# Shaping a minibinder for a DUF669 protein

The target is a bacterial DUF669 domain-containing protein. Its binding site spans a helix, neighbouring loops and strands rich in lysine and arginine. Our binder is a helical miniprotein of 87 residues.

Target sequence: MAYLNNFDANTVDPAQSFEALPAGKYIAAITESEMKPTKNNNGHYLQLTLDVLDGQYKGRKVWARLNLDNPNAQAVQIARGELSAICRAVGVMQPRDSVELHNLPLCIKVTCKKRGDTGEITNEIKGYEKKEAAFAAAPSVPAPQATNNTPPWQR

Starting binder: DDDYEKVLEKARKYIEENPSNYELFKKIYEKAKEEGDKKLYAGLANILVPFAKEMGDLYQEYNDIIIENDYNKKYLERGLKLFEELR

The two are predicted to dock like this:
């Protein structure tokens, strides 16, 4: 038995879950980035938060982790290719800091994948292109509206 | 570490010589996950990740695993040895 100290469910919005974004192309921008150490502290990865900027899913978030410093050189090559695609998509070819990539619109190609470990349907970014490749609805300034701001690997 | 890279390069060569070998590595990975053998499936994730995008496979899952368990030569070697026994 536990005391709830006058809890009133009418005054608290219930927790909600999000479905993954439908597969397709979206106009998005990087809004957050952080270089984080790998668990064993033998490398680092760049975590990116991307916000969808317009359309039906405006304000939704998608995440990517770029494994830029890792003992697995083959994995690093893949991550460097993704960073290069991002740089070309936003027109910043020699960023000295990941913040230089923030808030610059680009087109992302998103797919749905079922995680083998959880069964959860999540999104994966398959590609990064200049925003003109999307030919989407009229642009608008996004407002954050997601109730889940945690990447799938941190849930 | 050059020895870690040599093990990865040997696994890479198997897949490049015969792309169906990717699927055998993946089956070993899936079995290890079912059994909860984290060290083995993390080693296999290191082998699978460079090919996963071109195979249309779970790249982000493997990449996440190597971020969380990304340096383990011993378990990489264990995965490669098991592949060689099964092929």
């Amino acid at each position: 038995m536990a005391y709830l100290n006058n809890f009133d469910a009418n005054t608290v919005d219930p927790a909600q879950s999000f479905e993954a974004l439908p597969a397709g192309k979206y106009i998005a921008a990087i809004t957050e980035s952080e270089m984080k150490p790998t668990k064993n502290n033998n490398g680092h990865y760049l975590q990116l938060t991307l916000d969808v900027l317009d359309g039906q899913y405006k304000g939704r978030k998608v995440w990517a982790r770029l494994n830029l410093d890792n003992p697995n050189a083959q994995a690093v090559q893949i991550a460097r290719g993704e960073l290069s695609a991002i740089c070309r998509a936003v027109g910043v070819m020699q960023p000295r800091d990941s913040v230089e990539l923030h808030n610059l619109p680009l087109c992302i190609k998103v797919t749905c994948k079922k995680r083998g470990d959880t069964g959860e349907i999540t999104n994966e970014i398959k590609g990064y292109e200049k925003k003109e490749a999307a030919f989407a609805a009229a642009p608008s300034v996004p407002a954050p509206q997601a109730t889940n701001n945690t990447p799938p690997w941190q849930r | 570490d050059d020895d870690y890279e040599k093990v990865l390069e040997k696994a890479r060569k198997y897949i490049e010589e015969n792309p169906s070998n990717y699927e055998l590595f993946k089956k070993i990975y899936e079995k290890a996950k079912e059994e909860g053998d984290k060290k083995l499936y993390a080693g296999l994730a290191n082998i699978l990740v460079p090919f996963a995008k071109e195979m249309g496979d779970l790249y982000q899952e493997y990449n996440d695993i190597i971020i969380e368990n990304d340096y383990n030569k011993k378990y990489l070697e264990r995965g490669l040895k098991l592949f060689e026994e099964l092929r």

Every structure and outcome here is a model's prediction rather than a measurement. Each round makes substitutions in the current lead, the best binder so far.

## Helical contacts with the target's loops and strands

Problem 1: Does the binder bind the target better with E5V/N46L?

Solution: No, it is predicted to bind far worse. Binder E5 only grazes the target, but N46 hydrogen-bonds to target N72 through both backbone and side chain. Leucine's side chain cannot do that, which may explain why the variant finds no reliable binding position.

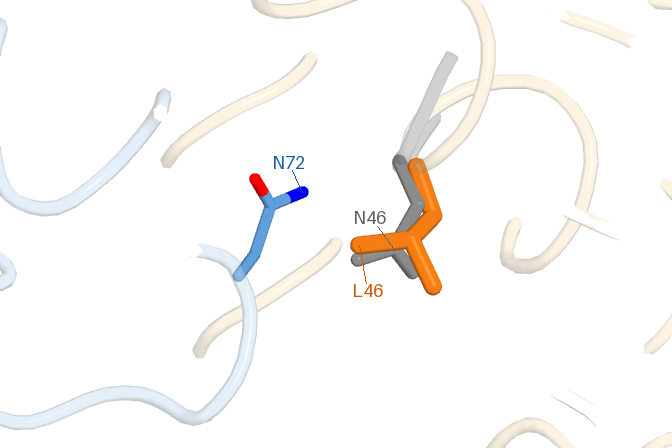
N46L beside target N72, with the old side chain gray, the new one orange and target residues blue. Throughout, dashed lines are the polar contacts of just the one model drawn; the description keeps to bonds found in a majority of the models.

Problem 2: What verdict would you give L8F/D64Q for binding the target?

Solution: Unfavourable; predicted binding drops sharply. Binder F8 rests against target N72, as leucine does. Neutral Q64, however, loses aspartate's salt bridges to target R65 and R115 and its packing against W153, probably the larger cost.

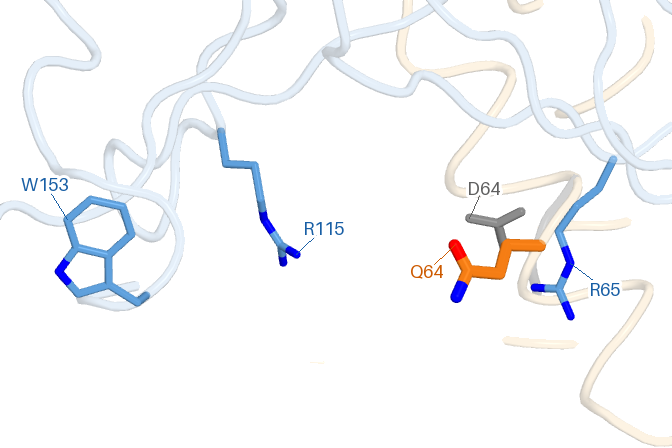
D64Q with target R65, R115 and W153.

Problem 3: Can you determine whether binding rises after D64E/I67V?

Solution: Computed binding falls steeply. Binder E64 keeps the bridge to target R115 but loses R65. The smaller V67 touches target T38 and N67, giving up isoleucine's packing against Y45 and R65 and its backbone bond to K39. Even conservative swaps can apparently spoil this fit.

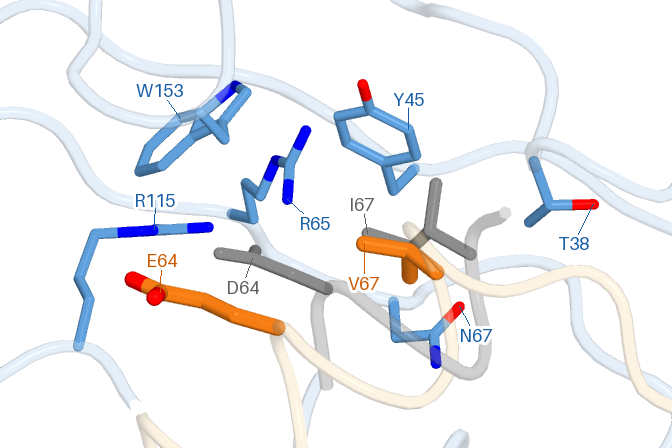
D64E/I67V with target T38, Y45, R65, N67, R115 and W153.

Problem 4: Could M55F/Q60S weaken the interaction with the target?

Solution: Yes, a large loss is predicted. Binder position 55 makes no lasting target contact either way. S60 adds hydrogen bonds to target K113 and E124, and binder D64 gains a bridge to K113. These contacts do not explain the loss.

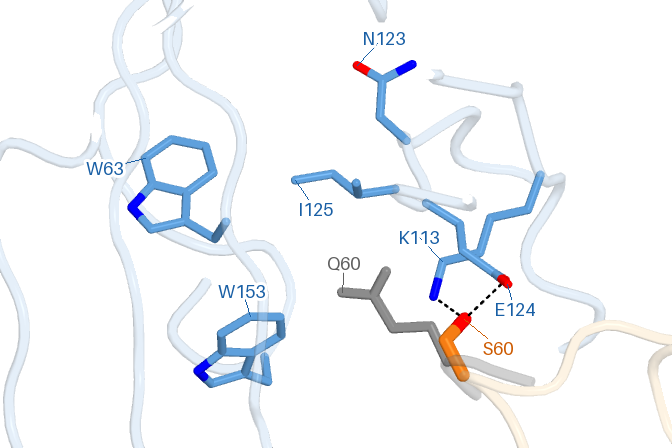
Q60S among target residues including K113 and E124.

Problem 5: Does the binder bind better with E9D/D64Q?

Solution: No, modelled binding is far worse. Binder D9 and D70 gain hydrogen bonds to target Q74 and N40, respectively, but Q64 merely leans on target R65, with both salt bridges gone. This again suggests that position 64 needs its charge.

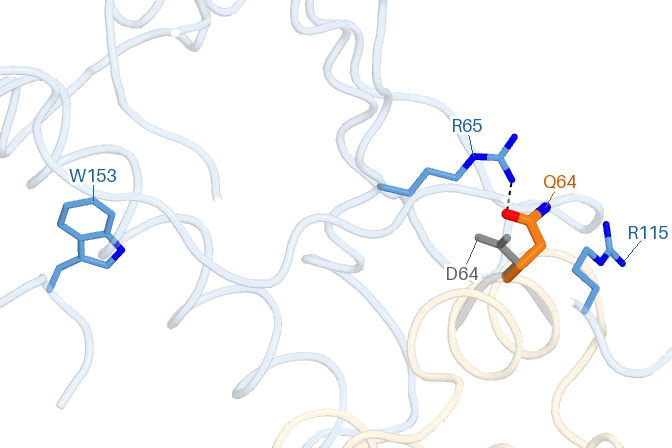
D64Q beside target R65, R115 and W153.

Problem 6: What is your verdict on R12E/I67L?

Solution: Unfavourable; predicted binding drops greatly, and the binder cannot be placed reliably. R12E reverses a charge beside target Q74, while I67L moves a branch in the side chain lying against target Y45, R65 and N67. Either could be responsible.

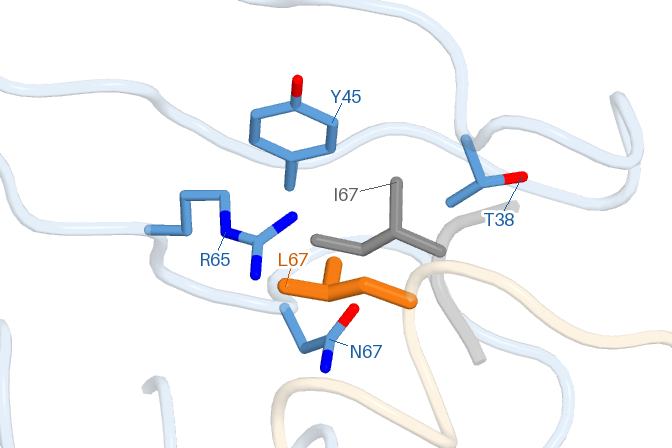
I67L with target T38, Y45, R65 and N67.

## The binder's first helix and acidic face

Problem 7: Does binding rise after Y4F/E5Q?

Solution: Yes, predicted binding rises, and this becomes the current lead. Binder F4 keeps tyrosine's contacts with target P71 and N72, so the hydroxyl looks dispensable. Q5 hydrogen-bonds to the backbone of target A73, perhaps because its amide offers a donor that glutamate lacks. Binder E61 also gains a bridge to target R115.

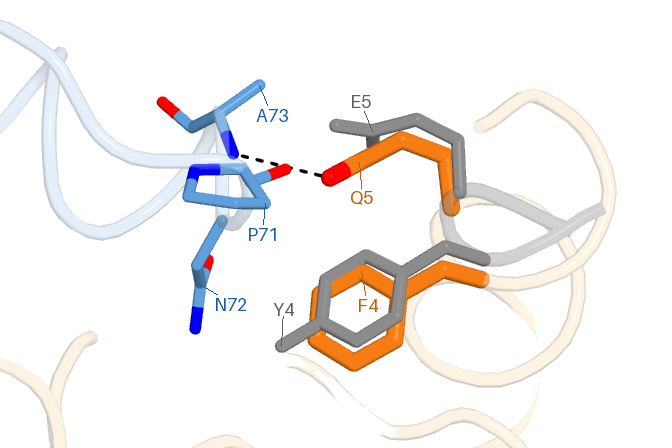
Y4F/E5Q with target P71, N72 and A73.

Problem 8: Could Q5L/E61V weaken the interaction?

Solution: Yes, it is expected to weaken it greatly. These nonpolar side chains give up Q5's bond to target A73 and E61's links to target R115 and the G116 backbone. The binder also shifts, losing contacts with target E82 and K113.

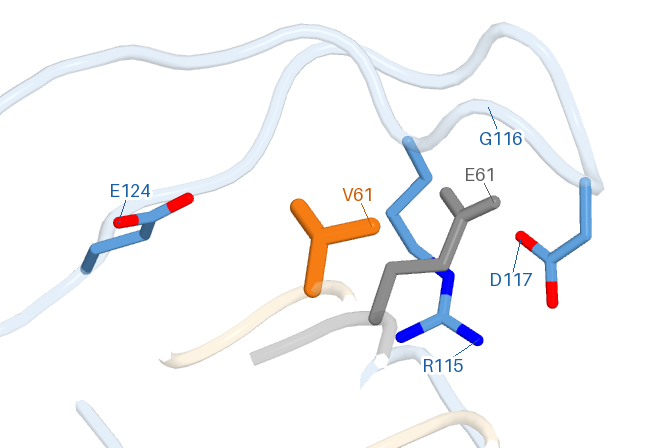
E61V with target R115, G116, D117 and E124.

Problem 9: Is binding better with L8I/E68Q?

Solution: No, it is predicted to be worse. Binder I8 still meets target N72, but Q68 loses the salt bridge to target R65, and binder E61 lets go of target R115. Weaker charge pairing is a plausible cause.

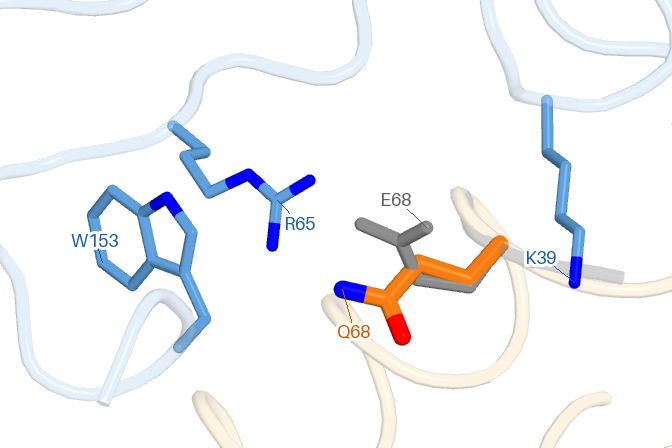
E68Q with target K39, R65 and W153.

Problem 10: What verdict would you give P50Y/E68D?

Solution: Unfavourable; computed binding plunges, leaving no trustworthy pose. Binder P50 sits against target Q74, where a bulky tyrosine may not fit. E68D also shortens the acid that reaches target R65, so this round cannot separate the two.

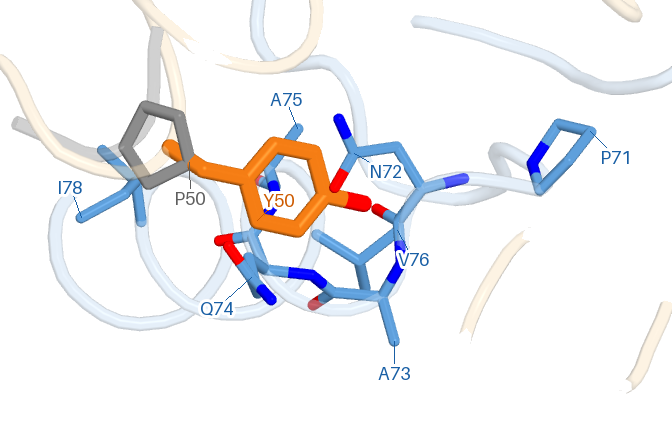
P50Y laid onto the earlier design's pose, near target residues including Q74, A75 and I78.

Problem 11: Can you tell whether binding rises after Q60D/E68D?

Solution: Predicted binding stays about flat, so the current lead stands. Binder D60 keeps the backbone bond to target E124 despite their like charges, and D68 still bridges to target R65. That tolerance points toward P50Y as the trouble in round 10.

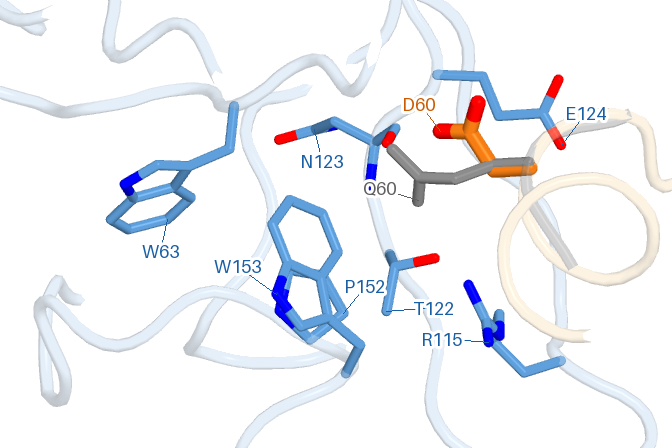
Q60D among target residues including R115, N123 and E124.

Problem 12: Could F4L/L8M weaken the interaction?

Solution: Yes, the modelled interaction weakens. Binder L4 keeps target P71 but loses N72, which M8 only brushes. Binder Q5 moves its hydrogen bond from target A73 to P71. The original ring and leucine seem to fit this loop better.

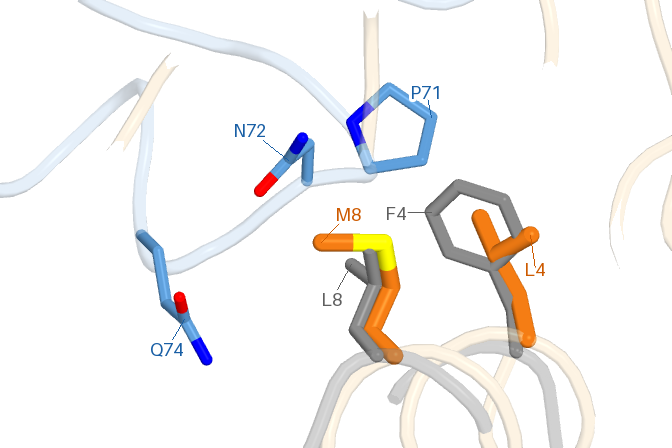
F4L/L8M with target P71, N72 and Q74.

## Around the end of the binder's fourth helix

Problem 13: Does the binder bind better with Q5E/I67Q?

Solution: No, predicted binding is far worse, with no dependable placement. Q5E restores a residue the starting design accommodates, so suspicion falls mainly on I67Q. Polar glutamine is probably a poor substitute for isoleucine against target Y45 and R65.

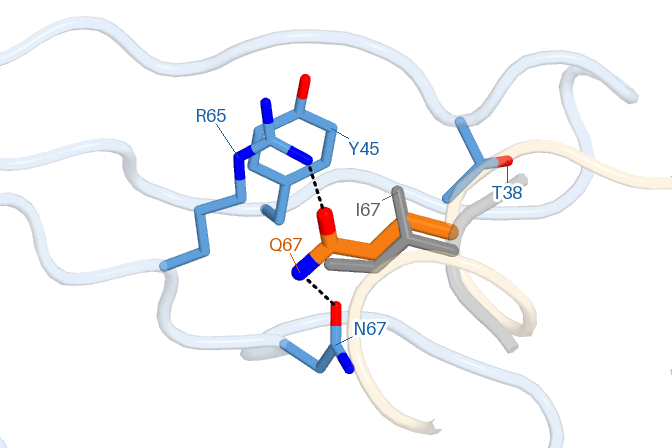
I67Q with target T38, Y45, R65 and N67.

Problem 14: How would you judge D64V/Y71A for binding?

Solution: Unfavourable; predicted binding falls sharply, and no convincing complex emerges. Valine cannot form D64's salt bridges to target R65 and R115, while alanine removes the binder ring resting on target P71. Both losses may contribute.

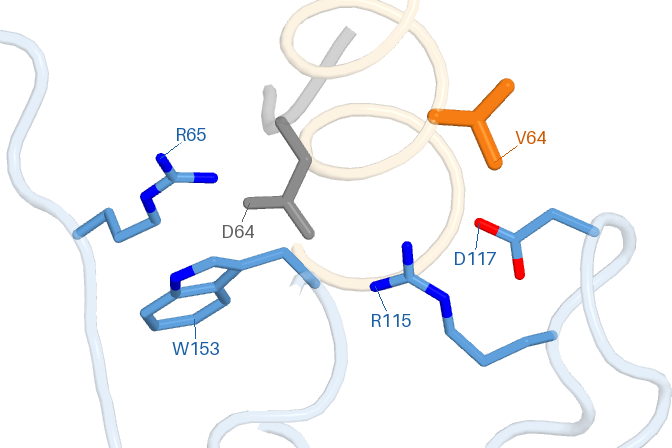
D64V laid onto the earlier design's pose, with target R65, R115, D117 and W153.

## The target's D117 loop and helical edge

Problem 15: Does binding rise after K33Q/V49I?

Solution: Yes, computed binding rises, and both substitutions join the current lead. Binder Q33 touches target G116 as well as D117, and the larger I49 settles against target A75, which valine only skims. Binder Y41 and I65 also reach D117, while Y59 hydrogen-bonds to target E82. The broader contact may outweigh two lost links, from binder K53 to E82 and from binder G56 to target K113.

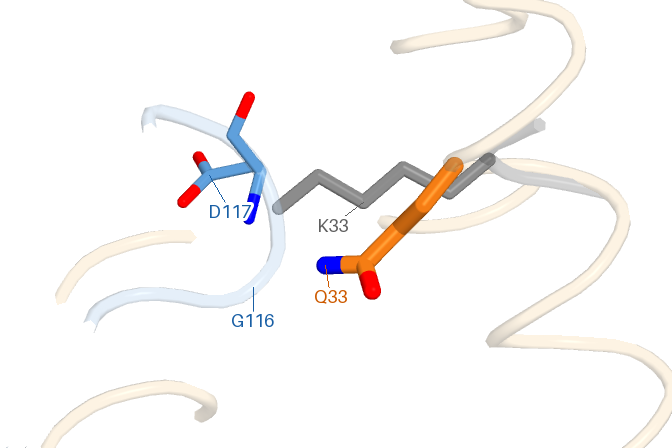
K33Q with target G116 and D117.

Problem 16: Could I49V/K53Y weaken the interaction?

Solution: Unlikely; predicted binding stays similar, and the current lead is kept. Binder V49 holds on to target A75 here. Y53 lies against target I78 and hydrogen-bonds to E82, but binder Y59 loses its own bond to E82, possibly an even trade.

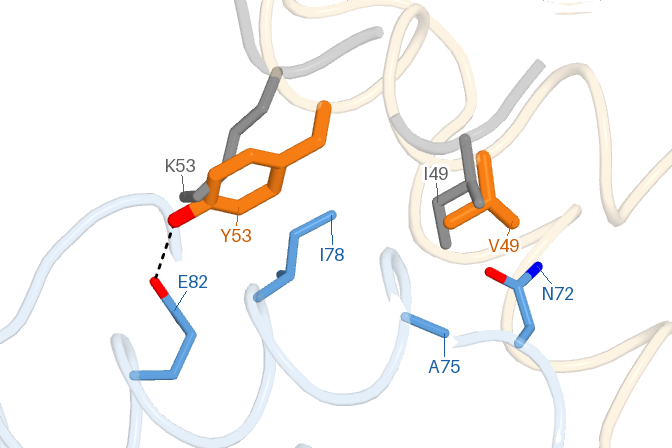
I49V/K53Y with target N72, A75, I78 and E82.

Problem 17: Does the binder bind better with L8H/E61D?

Solution: No, modelled binding is worse. Binder H8 contacts target Q74 instead of N72. D61, probably too short, loses glutamate's packing against target R115 and its bond to the G116 backbone. Contacts with target A73 and D117 also go, and new packing elsewhere apparently cannot compensate.

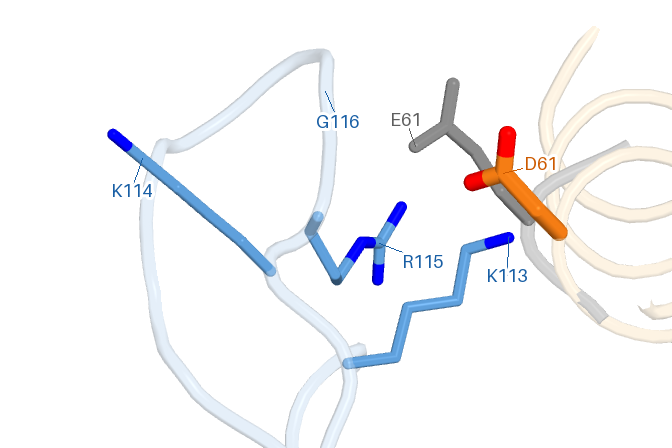
E61D with target K113, K114, R115 and G116.

## The whole interface

The best design comes from round 15. It carries Y4F/E5Q/K33Q/V49I and is predicted to bind far better than the starting binder.

Final binder: DDDFQKVLEKARKYIEENPSNYELFKKIYEKAQEEGDKKLYAGLANILIPFAKEMGDLYQEYNDIIIENDYNKKYLERGLKLFEELR

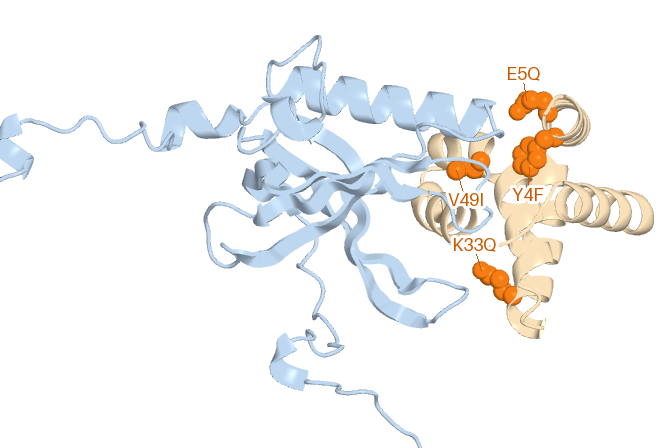
The final complex, with the target pale blue, the binder pale orange and side chains that differ from the start as orange spheres.

What does this target want from a binder? Because the substitutions come in pairs, preferences at single positions remain inferences.

On the binder's fourth helix, the predictions favour acids of suitable length: aspartate at 64 for target R65 and R115, glutamate at 61 to reach the target's G116 backbone, and either acid at 68. They also favour isoleucine at 67, against target Y45, R65 and N67. Variants with valine, leucine or glutamine there all fare far worse.

Along target P71 to A75, the favoured binder residues are an aromatic ring at 4, hydrogen-bonding amides at 5 and 46, leucine at 8 and compact proline at 50. A branched nonpolar residue at 49 suits target A75, with isoleucine doing well alongside glutamine at 33, which meets the target's D117 loop.

The predictions argue against neutralising the acids at binder positions 61, 64 and 68, reshaping I67, adding bulk at 50 or replacing the amides at 5 and 46 with leucine. They favour keeping those features intact over adding hydrogen bonds elsewhere.